Design review of an antibody Fv against General stress protein 17M-like domain-containing protein

The target is General stress protein 17M-like domain-containing protein: MKPAVKEFHDDTELMAEVRRQASSGISKHDLYVVSHDDDRTERVAGATDANEPADLNELVGTRYTKKGEELRAIFEEFDFSSDEASDLEEKLDHGKILLLINT

The starting Fv, numbered sequentially along each chain: VH: QVQLVESGGGVAQPGRSLRLSCAASGFAVKDHLMHWVRQAPGKGLEWVAGITSLLGKKYYTDSVKGRFTISRDNSRSTLYLDINSLRAEDTAVYYCARTTFDEDNSSTFLWGLGTLVTVSS VL: DIQVTQSPSSLSAFVGDRVTITCRASQGIRKHLNWYQQKPGRAPKLLISSASILQRGVPSRFTASGSGTHFTLTISSLQPEDFATYYCQQYYSIPIPAFGGGTKVDIK

Predicted structure:
Amino acid sequence: MKPAVKEFHDDTELMAEVRRQASSGISKHDLYVVSHDDDRTERVAGATDANEPADLNELVGTRYTKKGEELRAIFEEFDFSSDEASDLEEKLDHGKILLLINT
Amino acid sequence: QVQLVESGGGVAQPGRSLRLSCAASGFAVKDHLMHWVRQAPGKGLEWVAGITSLLGKKYYTDSVKGRFTISRDNSRSTLYLDINSLRAEDTAVYYCARTTFDEDNSSTFLWGLGTLVTVSS
Amino acid sequence: DIQVTQSPSSLSAFVGDRVTITCRASQGIRKHLNWYQQKPGRAPKLLISSASILQRGVPSRFTASGSGTHFTLTISSLQPEDFATYYCQQYYSIPIPAFGGGTKVDIK
């Protein structure tokens, strides 16, 4: 079954949504963050509020930071079609970060 | 040094079963999308089966569904193809292959050496 | 599943000839197409990736182009070592790729 997809330009909004999902009882093993391989991944992973537990690594079980073909392969493993996988990968090429929520 | 070596081919009678093995060296099969491709004598390449890296999902071409099973043993870095109810049309060289993601953002095959299966009537 | 068809299935040509092989996809596959060369008794050898990217060590007489549903491989001046069978491969569906039927290039 395909996970739900949410897209973000803003790392702060991504973190807020990840915390919201965790607070609603979603297991960290059902949350996946997907981004293009660049320095952005380091910033997302290390973006920690001093008063909040956990950077992204503590709240999300799996993170994929890959090049476009590997990202398409990952999306197809999650039952996205080849067209959907290509469209999602294109969003990553335009600087989006994706949160996949597998329920 | 990255290499794929197939084994388990040979002569078999119709209706029998056969297991092909593909030993991977220089990498772990669990980290890659792996495939079997066959080529009947004098014929073209036919993709037969694949197994994905993350979730281990298995895919087959229609002509082999229900008779072929792709599997892997990640601890031995070995890919398998179990062929049941062998038919004459299964006679082919069987190649193991790995999907490789190039630095140019391409997706290509790394090929094994091939193993011949002959189904004699 | 995404199908690809190759034409011609075979051809005969003289050394020095220009040869063009065509591959058509059953749907748009952008540039997700490879070309392979195979000689008897050997595993296929990658020539071109991503519709047009020439692999290291492949002679410059090999060129390829295309996108969407129509792709070509051209050998500008056929050499004796080019007599082989050529296959296109779509990988737009990464877990379920497909090969064309092949084009056998024979000496005339």
């Amino acid at each position: 079954m395909k996970p739900a997809v949410k897209e973000f330009h803003d790392d702060t909004e991504l973190m807020a949504e990840v915390r919201r999902q965790a607070s609603s009882g979603i297991s960290k093993h059902d949350l996946y963050v997907v981004s293009h391989d660049d320095d952005r991944t380091e910033r997302v992973a290390g973006a920690t509020d001093a008063n909040e537990p956990a950077d992204l690594n503590e709240l999300v079980g799996t993170r994929y930071t890959k090049k476009g073909e590997e990202l398409r392969a990952i999306f197809e493993e999650f039952d996205f079609s080849s067209d959907e996988a290509s469209d999602l990968e294109e969003k990553l090429d335009h600087g989006k970060i994706l949160l996949l929520i597998n329920t | 040094q990255v290499q794929l070596v197939e084994s388990g081919g040979g002569v078999a009678q119709p209706g029998r079963s056969l297991r092909l093995s593909c030993a991977a060296s220089g990498f772990a099969v669990k980290d890659h999308l792996m495939h079997w491709v066959r080529q009947a004598p004098g014929k073209g390449l036919e993709w037969v089966a694949g197994i994905t890296s993350l979730l281990g999902k298995k895919y087959y071409t229609d002509s082999v569904k229900g008779r072929f099973t792709i599997s892997r043993d990640n601890s031995r870095s070995t890919l398998y193809l179990d062929i049941n109810s062998l038919r004459a049309e299964d006679t082919a060289v069987y190649y193991c292959a790995r999907t490789t993601f190039d630095e140019d953002n391409s997706s290509t095959f790394l090929w094994g050496l091939g193993t011949l299966v002959t189904v004699s009537s | 599943d995404i199908q690809v068809t190759q034409s011609p299935s075979s051809l005969s040509a003289f050394v020095g000839d220009r040869v063009t092989i065509t591959c058509r996809a059953s749907q748009g596959i952008r540039k997700h197409l490879n070309w392979y060369q195979q000689k008897p008794g050997r595993a296929p050898k990658l020539l071109i990736s991503s519709a047009s990217i020439l692999q290291r060590g492949v002679p410059s007489r090999f060129t390829a182009s295309g996108s969407g549903t129509h792709f070509t491989l051209t050998i500008s001046s056929l050499q004796p070592e080019d007599f082989a069978t050529y296959y296109c491969q779509q990988y737009y569906s990464i877990p379920i790729p497909a090969f064309g039927g092949g084009t056998k290039v024979d000496i005339k």

All structures and binding effects described here are inferred by computation, not measured.

Trial 1 makes the light-chain replacement P95R, and the predicted effect on affinity is beneficial. In CDR-L3, proline only rests against target Glu76. Arginine adds hydrogen bonds to that residue and a salt bridge to target Asp79, so it probably suits this acidic patch through both its charge and the backbone NH that proline lacks. This design becomes the template, the running best on which later trials build.

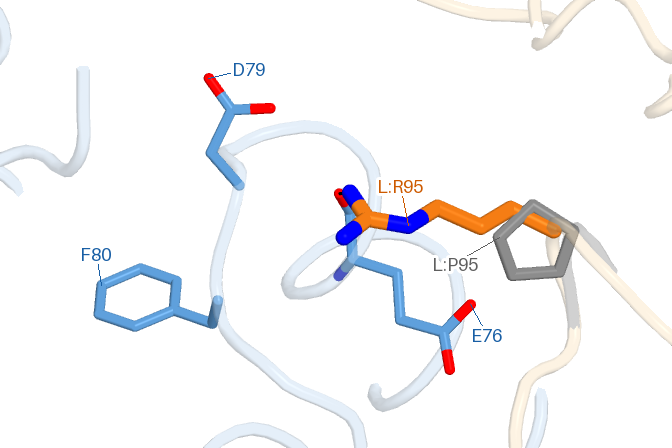
Light-chain P95R beside target Glu76, Asp79 and Phe80, with the old side chain gray, the new one orange and target residues blue. These views use one predicted model apiece and draw its polar contacts as dashes; the discussion ignores those that don't recur across predictions.

With heavy-chain L54E/S107A and light-chain R95P in place in trial 2, predicted binding falls. The reversion gives up arginine's bonds, while heavy-chain Glu54 in CDR-H2 loses contact with target Ile74 and brings negative charge near target Glu77. Either could account for the decline.

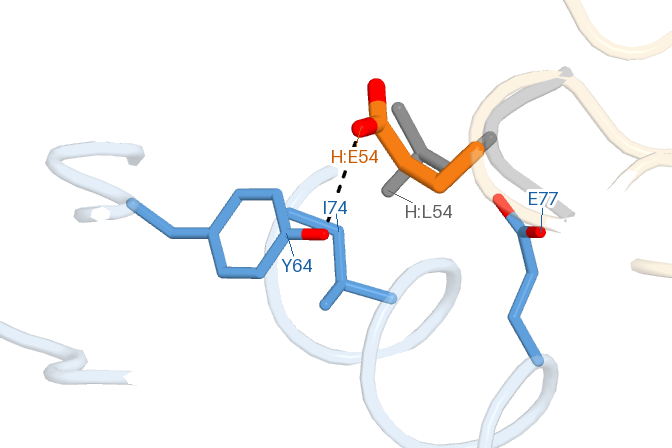
Heavy-chain L54E beside target Tyr64, Ile74 and Glu77.

With heavy-chain L54Y/F101S and light-chain I94H/R95K in trial 3, the modelled complex seems far more loosely bound. Heavy-chain Tyr54 leaves target Tyr64 and Ile74 for Phe78. In CDR-H3, heavy-chain Phe101 covers target Glu69, Glu70 and Ala73, whereas serine reaches only Glu70. Light-chain Lys95 keeps arginine's charge but none of its bonds. These losses apparently outweigh the new hydrogen bonds from light-chain His94.

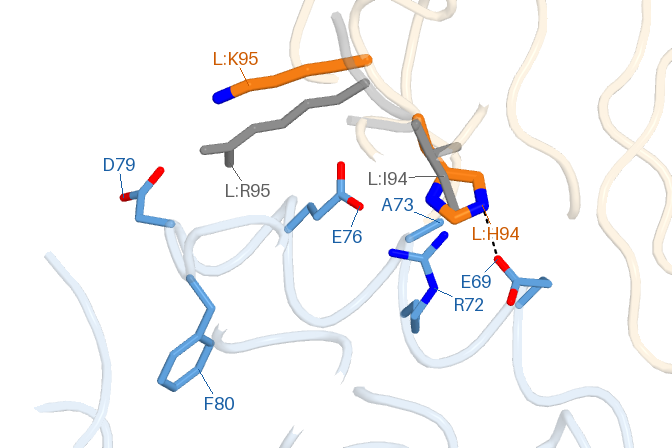
Light-chain I94H/R95K beside target Glu69, Arg72, Glu76 and Asp79.

Trial 4 combines heavy-chain S53V/L54H with light-chain K31N/I94H, and the predicted consequence is strengthened binding. Light-chain His94 retains isoleucine's packing and adds hydrogen bonds to target Glu69 and Glu76, a plausible source of the gain, though it is not isolated. Heavy-chain His54 keeps leucine's contacts, heavy-chain Val53 gives up a side-chain bond to target Glu77, and light-chain Asn31 makes no lasting contact. All four enter the template.

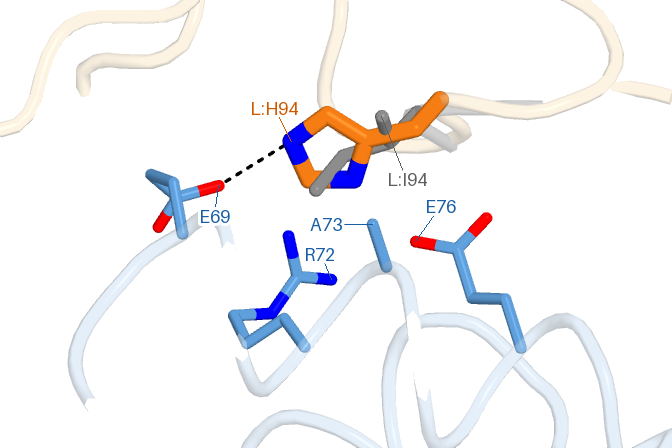
Light-chain I94H beside target Glu69, Arg72, Ala73 and Glu76.

Trial 5 makes heavy-chain Y59F and light-chain Y91S/Y92W/R95I, with no effect on affinity expected. Light-chain Trp92 preserves most of tyrosine's contacts around target Arg72, Ser82 and Asp83, suggesting that another large aromatic fits. Light-chain Ile95 keeps a backbone bond to target Glu76 and lies against Glu76 and Glu77, perhaps offsetting the packing lost with light-chain Tyr91. The template is unchanged.

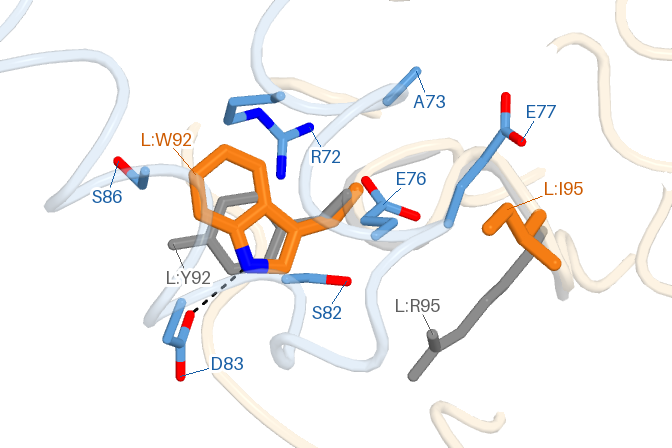
Light-chain Y92W/R95I beside target Arg72, Glu76, Glu77, Ser82 and Asp83.

With heavy-chain H54N/N105H and light-chain Q27Y/H32E in trial 6, predicted binding falls sharply. In CDR-L1, light-chain Glu32 puts a like charge beside target Glu69, where histidine offers a hydrogen bond, so repulsion is a likely contributor. Heavy-chain Asn54 also loses target Ile74, and heavy-chain His105 fails to keep asparagine's hold on target Gly68 and Glu69.

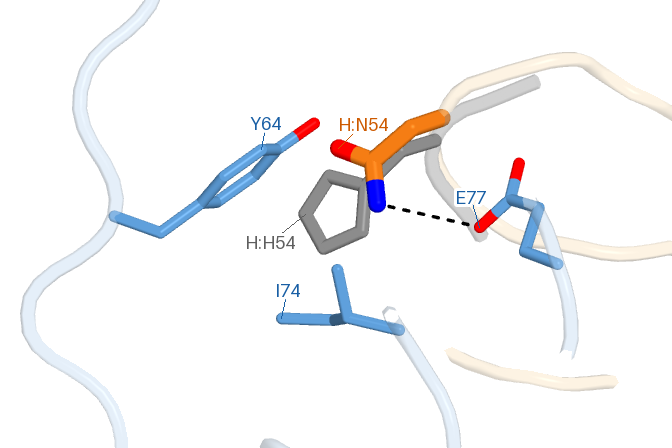
Heavy-chain H54N beside target Tyr64, Ile74 and Glu77.

With heavy-chain G56I/Y59D and light-chain R30K in trial 7, the modelled complex seems more tightly bound. Light-chain Lys30 forms a hydrogen bond to target Ser86, which the template's arginine only grazes, although light-chain Tyr92 loses its own bond there. Light-chain His32 gains one to target Arg72. Neither heavy-chain replacement makes much contact, so the improvement is only partly explained. All three are carried forward.

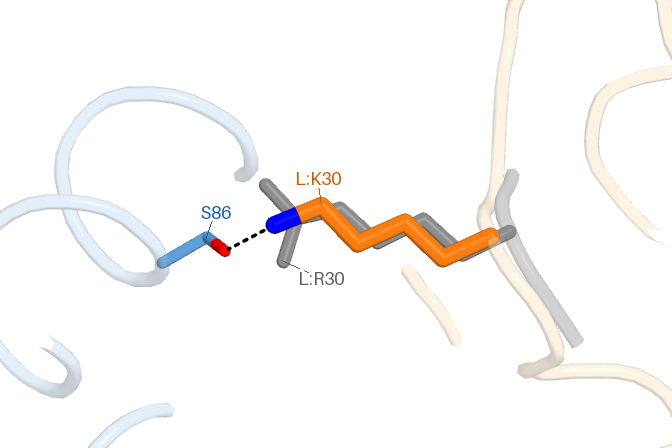
Light-chain R30K beside target Ser86.

Trial 8 makes heavy-chain V53T/H54L/I56G and light-chain I96S, and the computed consequence is weakened binding. Heavy-chain Thr53 adds a hydrogen bond to target Glu77, but heavy-chain Leu54 here packs against target Tyr64 alone, and heavy-chain Lys57 also loses its packing against Glu77. A looser fit of CDR-H2 may cost more than the new bond returns.

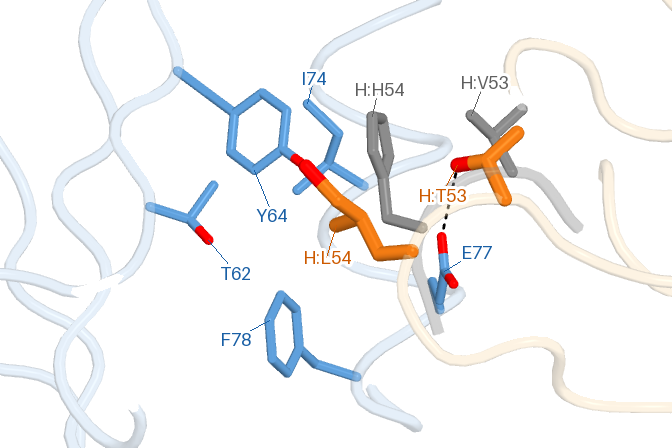
Heavy-chain V53T/H54L beside target Tyr64, Ile74, Glu77 and Phe78.

Trial 9 makes heavy-chain L33F/H54L/S106G and light-chain H94L, with essentially no effect on predicted affinity. Light-chain Leu94 cannot form histidine's side-chain bonds to target Glu69 and Glu76. In CDR-H1, heavy-chain Phe33 newly reaches target Ala73 and Glu77, which may compensate, and heavy-chain Leu54 this time keeps all of histidine's contacts. The template stays.

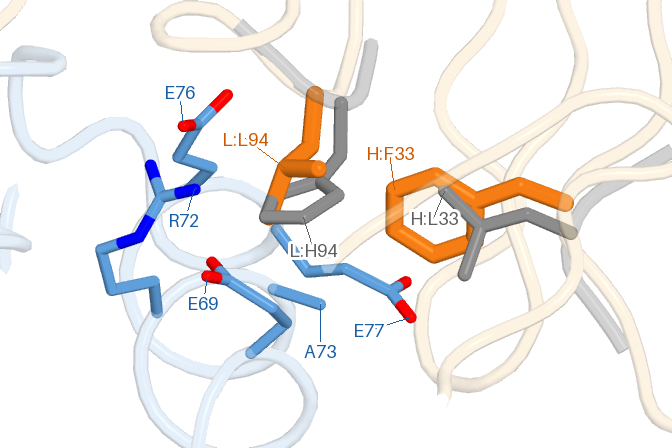
Light-chain H94L and heavy-chain L33F beside target Glu69, Ala73, Glu76 and Glu77.

With heavy-chain A28T/L33I/H54L and light-chain R95L in trial 10, predicted binding drops steeply. The replaced heavy-chain residues lose no contacts, but light-chain Leu95 forfeits the salt bridge to target Asp79. Hydrogen bonds from heavy-chain Lys57 to target Glu77 and from light-chain Tyr92 to target Arg72 also disappear. Losing arginine probably contributes, although the tolerance of isoleucine in trial 5 suggests that the cost depends on context.

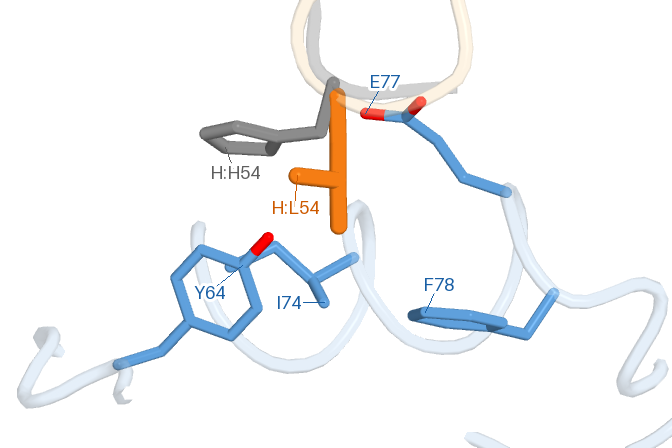
Heavy-chain H54L beside target Tyr64, Ile74, Glu77 and Phe78.

With heavy-chain T52R/F101G and light-chain Y91G/Y92H in trial 11, the complex is predicted to be much more loosely bound. No reliable pose emerges, so the new contacts are unknown. The glycines remove two rings that lie against target Glu69 in the template, and arginine may be too long to replace heavy-chain Thr52 at target Glu77.

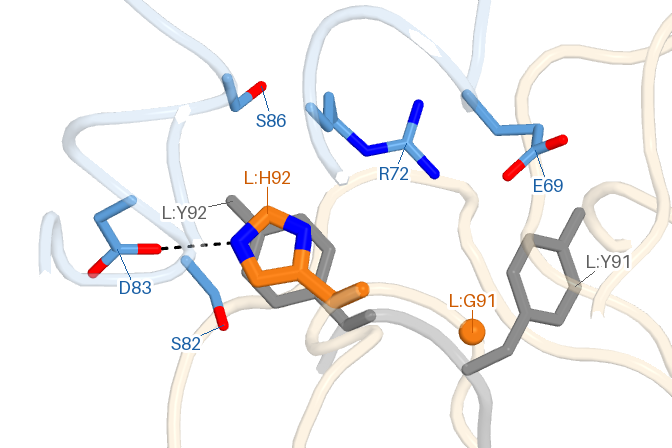
Light-chain Y91G/Y92H beside target Glu69, Arg72, Ser82, Asp83 and Ser86.

Trial 12 makes heavy-chain L33I/D102L/T108A, and the expected consequence is preserved binding. Heavy-chain Ile33 merely brushes target Ala73, and the two CDR-H3 positions have no stable contact before or after, which probably explains their tolerance. None is adopted.

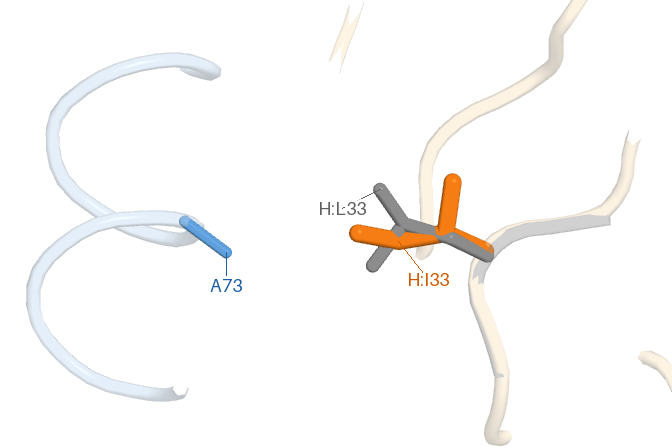
Heavy-chain L33I beside target Ala73.

Trial 13 makes light-chain I96A alone, and no effect on affinity is expected. Neither side chain engages the target, so bulk here seems dispensable even beside the busiest stretch of CDR-L3. The template keeps isoleucine.

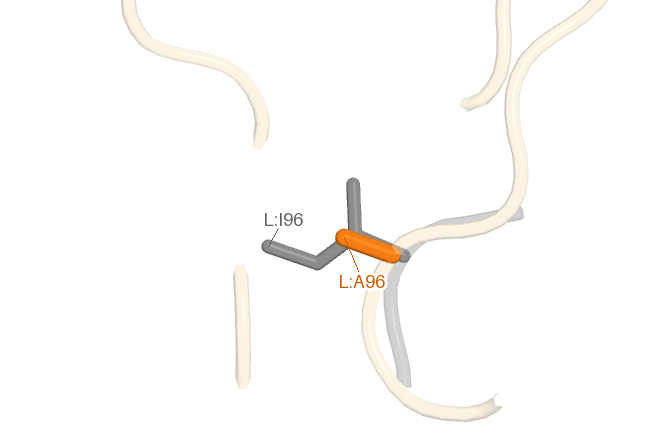
Light-chain I96A, with no target residue near enough to draw.

With light-chain Q27P/Y91F/Y92H/S93P in trial 14, predicted binding falls a long way. The pose is too uncertain to read. Histidine may not reproduce the fit of light-chain Tyr92 against target Ser82, Asp83 and Ser86, and the adjacent proline could distort a loop that binds extensively through its backbone.

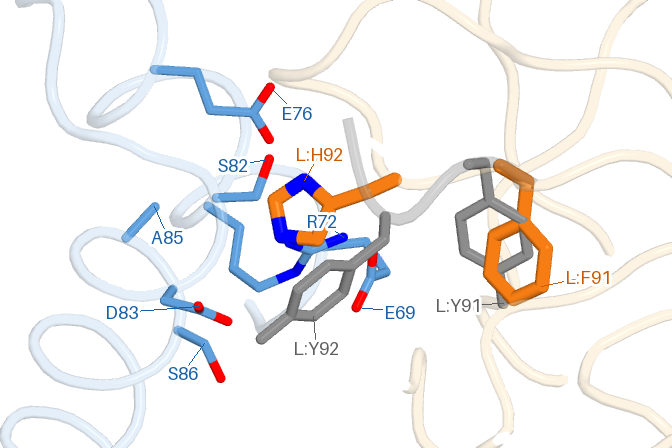
Light-chain Y91F/Y92H, laid onto the template's pose, beside target Glu69, Arg72, Ser82, Asp83 and Ser86.

With heavy-chain L33W/N105R and light-chain K30T/H94R in trial 15, the modelled complex seems far more loosely bound. Light-chain Arg94 forms salt bridges to target Glu69 and Glu76 but also sits close to the positive target Arg72. Hydrogen bonds to target Arg72, Ser86 and the Glu69 backbone are lost. Repulsion and these losses plausibly outweigh both the bridges and the new contacts of heavy-chain Trp33 with target Ala73 and Glu77.

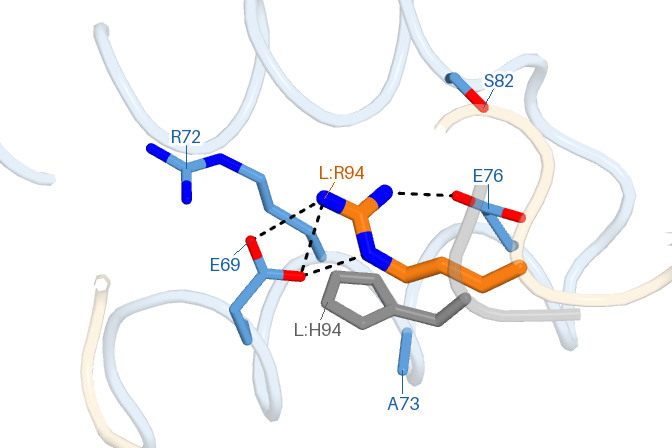
Light-chain H94R beside target Glu69, Arg72, Ala73 and Glu76.

Trial 16 makes heavy-chain L55A/I56M/F101H and light-chain Y92R, and the predicted consequence is greatly weakened binding. Without a dependable pose, only the template offers clues. Alanine shortens heavy-chain Leu55, which covers target Glu77 and Phe78, histidine makes the heavy-chain Phe101 site more polar, and light-chain Arg92 would bring positive charge near target Arg72.

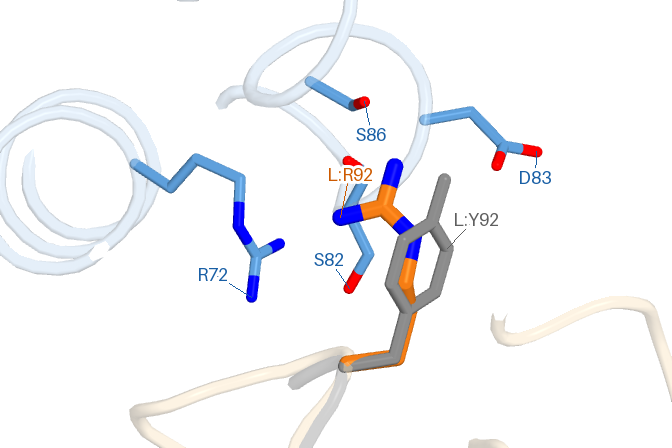
Light-chain Y92R, laid onto the template's pose, beside target Arg72, Ser82, Asp83 and Ser86.

Trial 17 makes heavy-chain L33V/T52E and light-chain H32I/H94W, and the predicted effect on affinity is strongly detrimental. The placement is again uncertain. Heavy-chain Glu52 would face the like-charged target Glu77, and both light-chain histidines that bond to target Glu69 are gone, one giving way to a ring that may be too large.

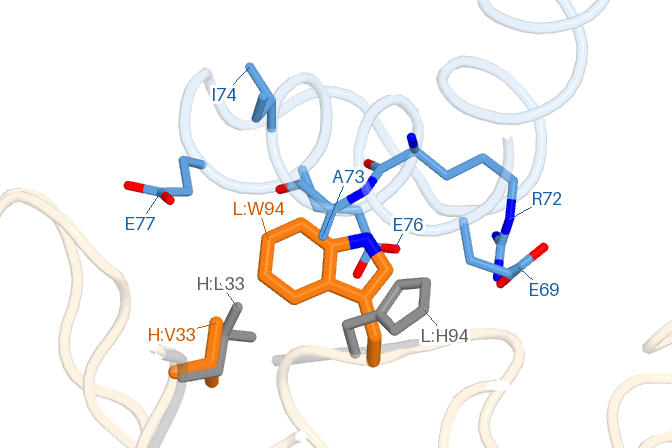
Light-chain H94W and heavy-chain L33V, laid onto the template's pose, beside target Glu69, Arg72, Ala73, Glu76 and Glu77.

The best design overall is the template from trial 7, carrying heavy-chain S53V/L54H/G56I/Y59D and light-chain R30K/K31N/I94H/P95R. It is predicted to bind far better than the start, with a confidently modelled interface.

Its sequence: VH: QVQLVESGGGVAQPGRSLRLSCAASGFAVKDHLMHWVRQAPGKGLEWVAGITVHLIKKDYTDSVKGRFTISRDNSRSTLYLDINSLRAEDTAVYYCARTTFDEDNSSTFLWGLGTLVTVSS VL: DIQVTQSPSSLSAFVGDRVTITCRASQGIKNHLNWYQQKPGRAPKLLISSASILQRGVPSRFTASGSGTHFTLTISSLQPEDFATYYCQQYYSHRIPAFGGGTKVDIK

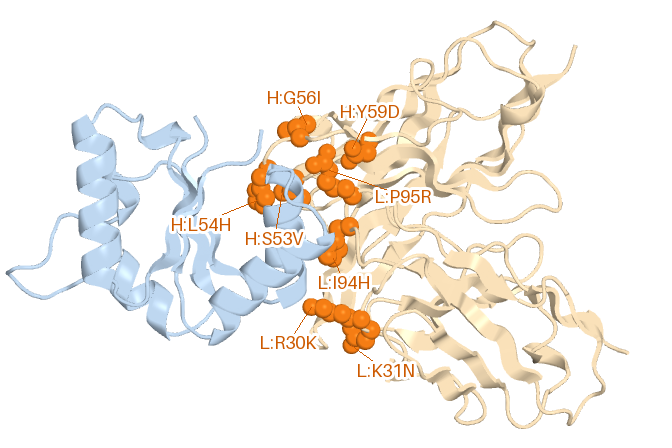
The whole final complex, with the target pale blue, the binder pale orange and side chains that differ from the start as orange spheres.

The predictions favor a binder that meets the target's acidic stretch from Glu69 to Asp79 with hydrogen bonds and close packing while accommodating target Arg72. On the light chain, that means histidines at 32 and 94, a large aromatic at 92 and arginine at 95, the only gain shown by a single replacement. On the heavy chain, they favor small, polar Thr52 and the CDR-H2 backbone around target Glu77, a side chain such as histidine at 54 that reaches target Tyr64 and Ile74, nonpolar Leu55 and Phe101 for packing, and Lys57 opposite target Asp79. Light-chain 96 and heavy-chain 102 and 108 appear tolerant.

The predictions disfavor acidic side chains at heavy-chain 52 or 54 or light-chain 32, arginine at light-chain 92 or 94, histidine at light-chain 92, and shrinking heavy-chain Phe101. Each of these cautions is inferred from replacements made in combination.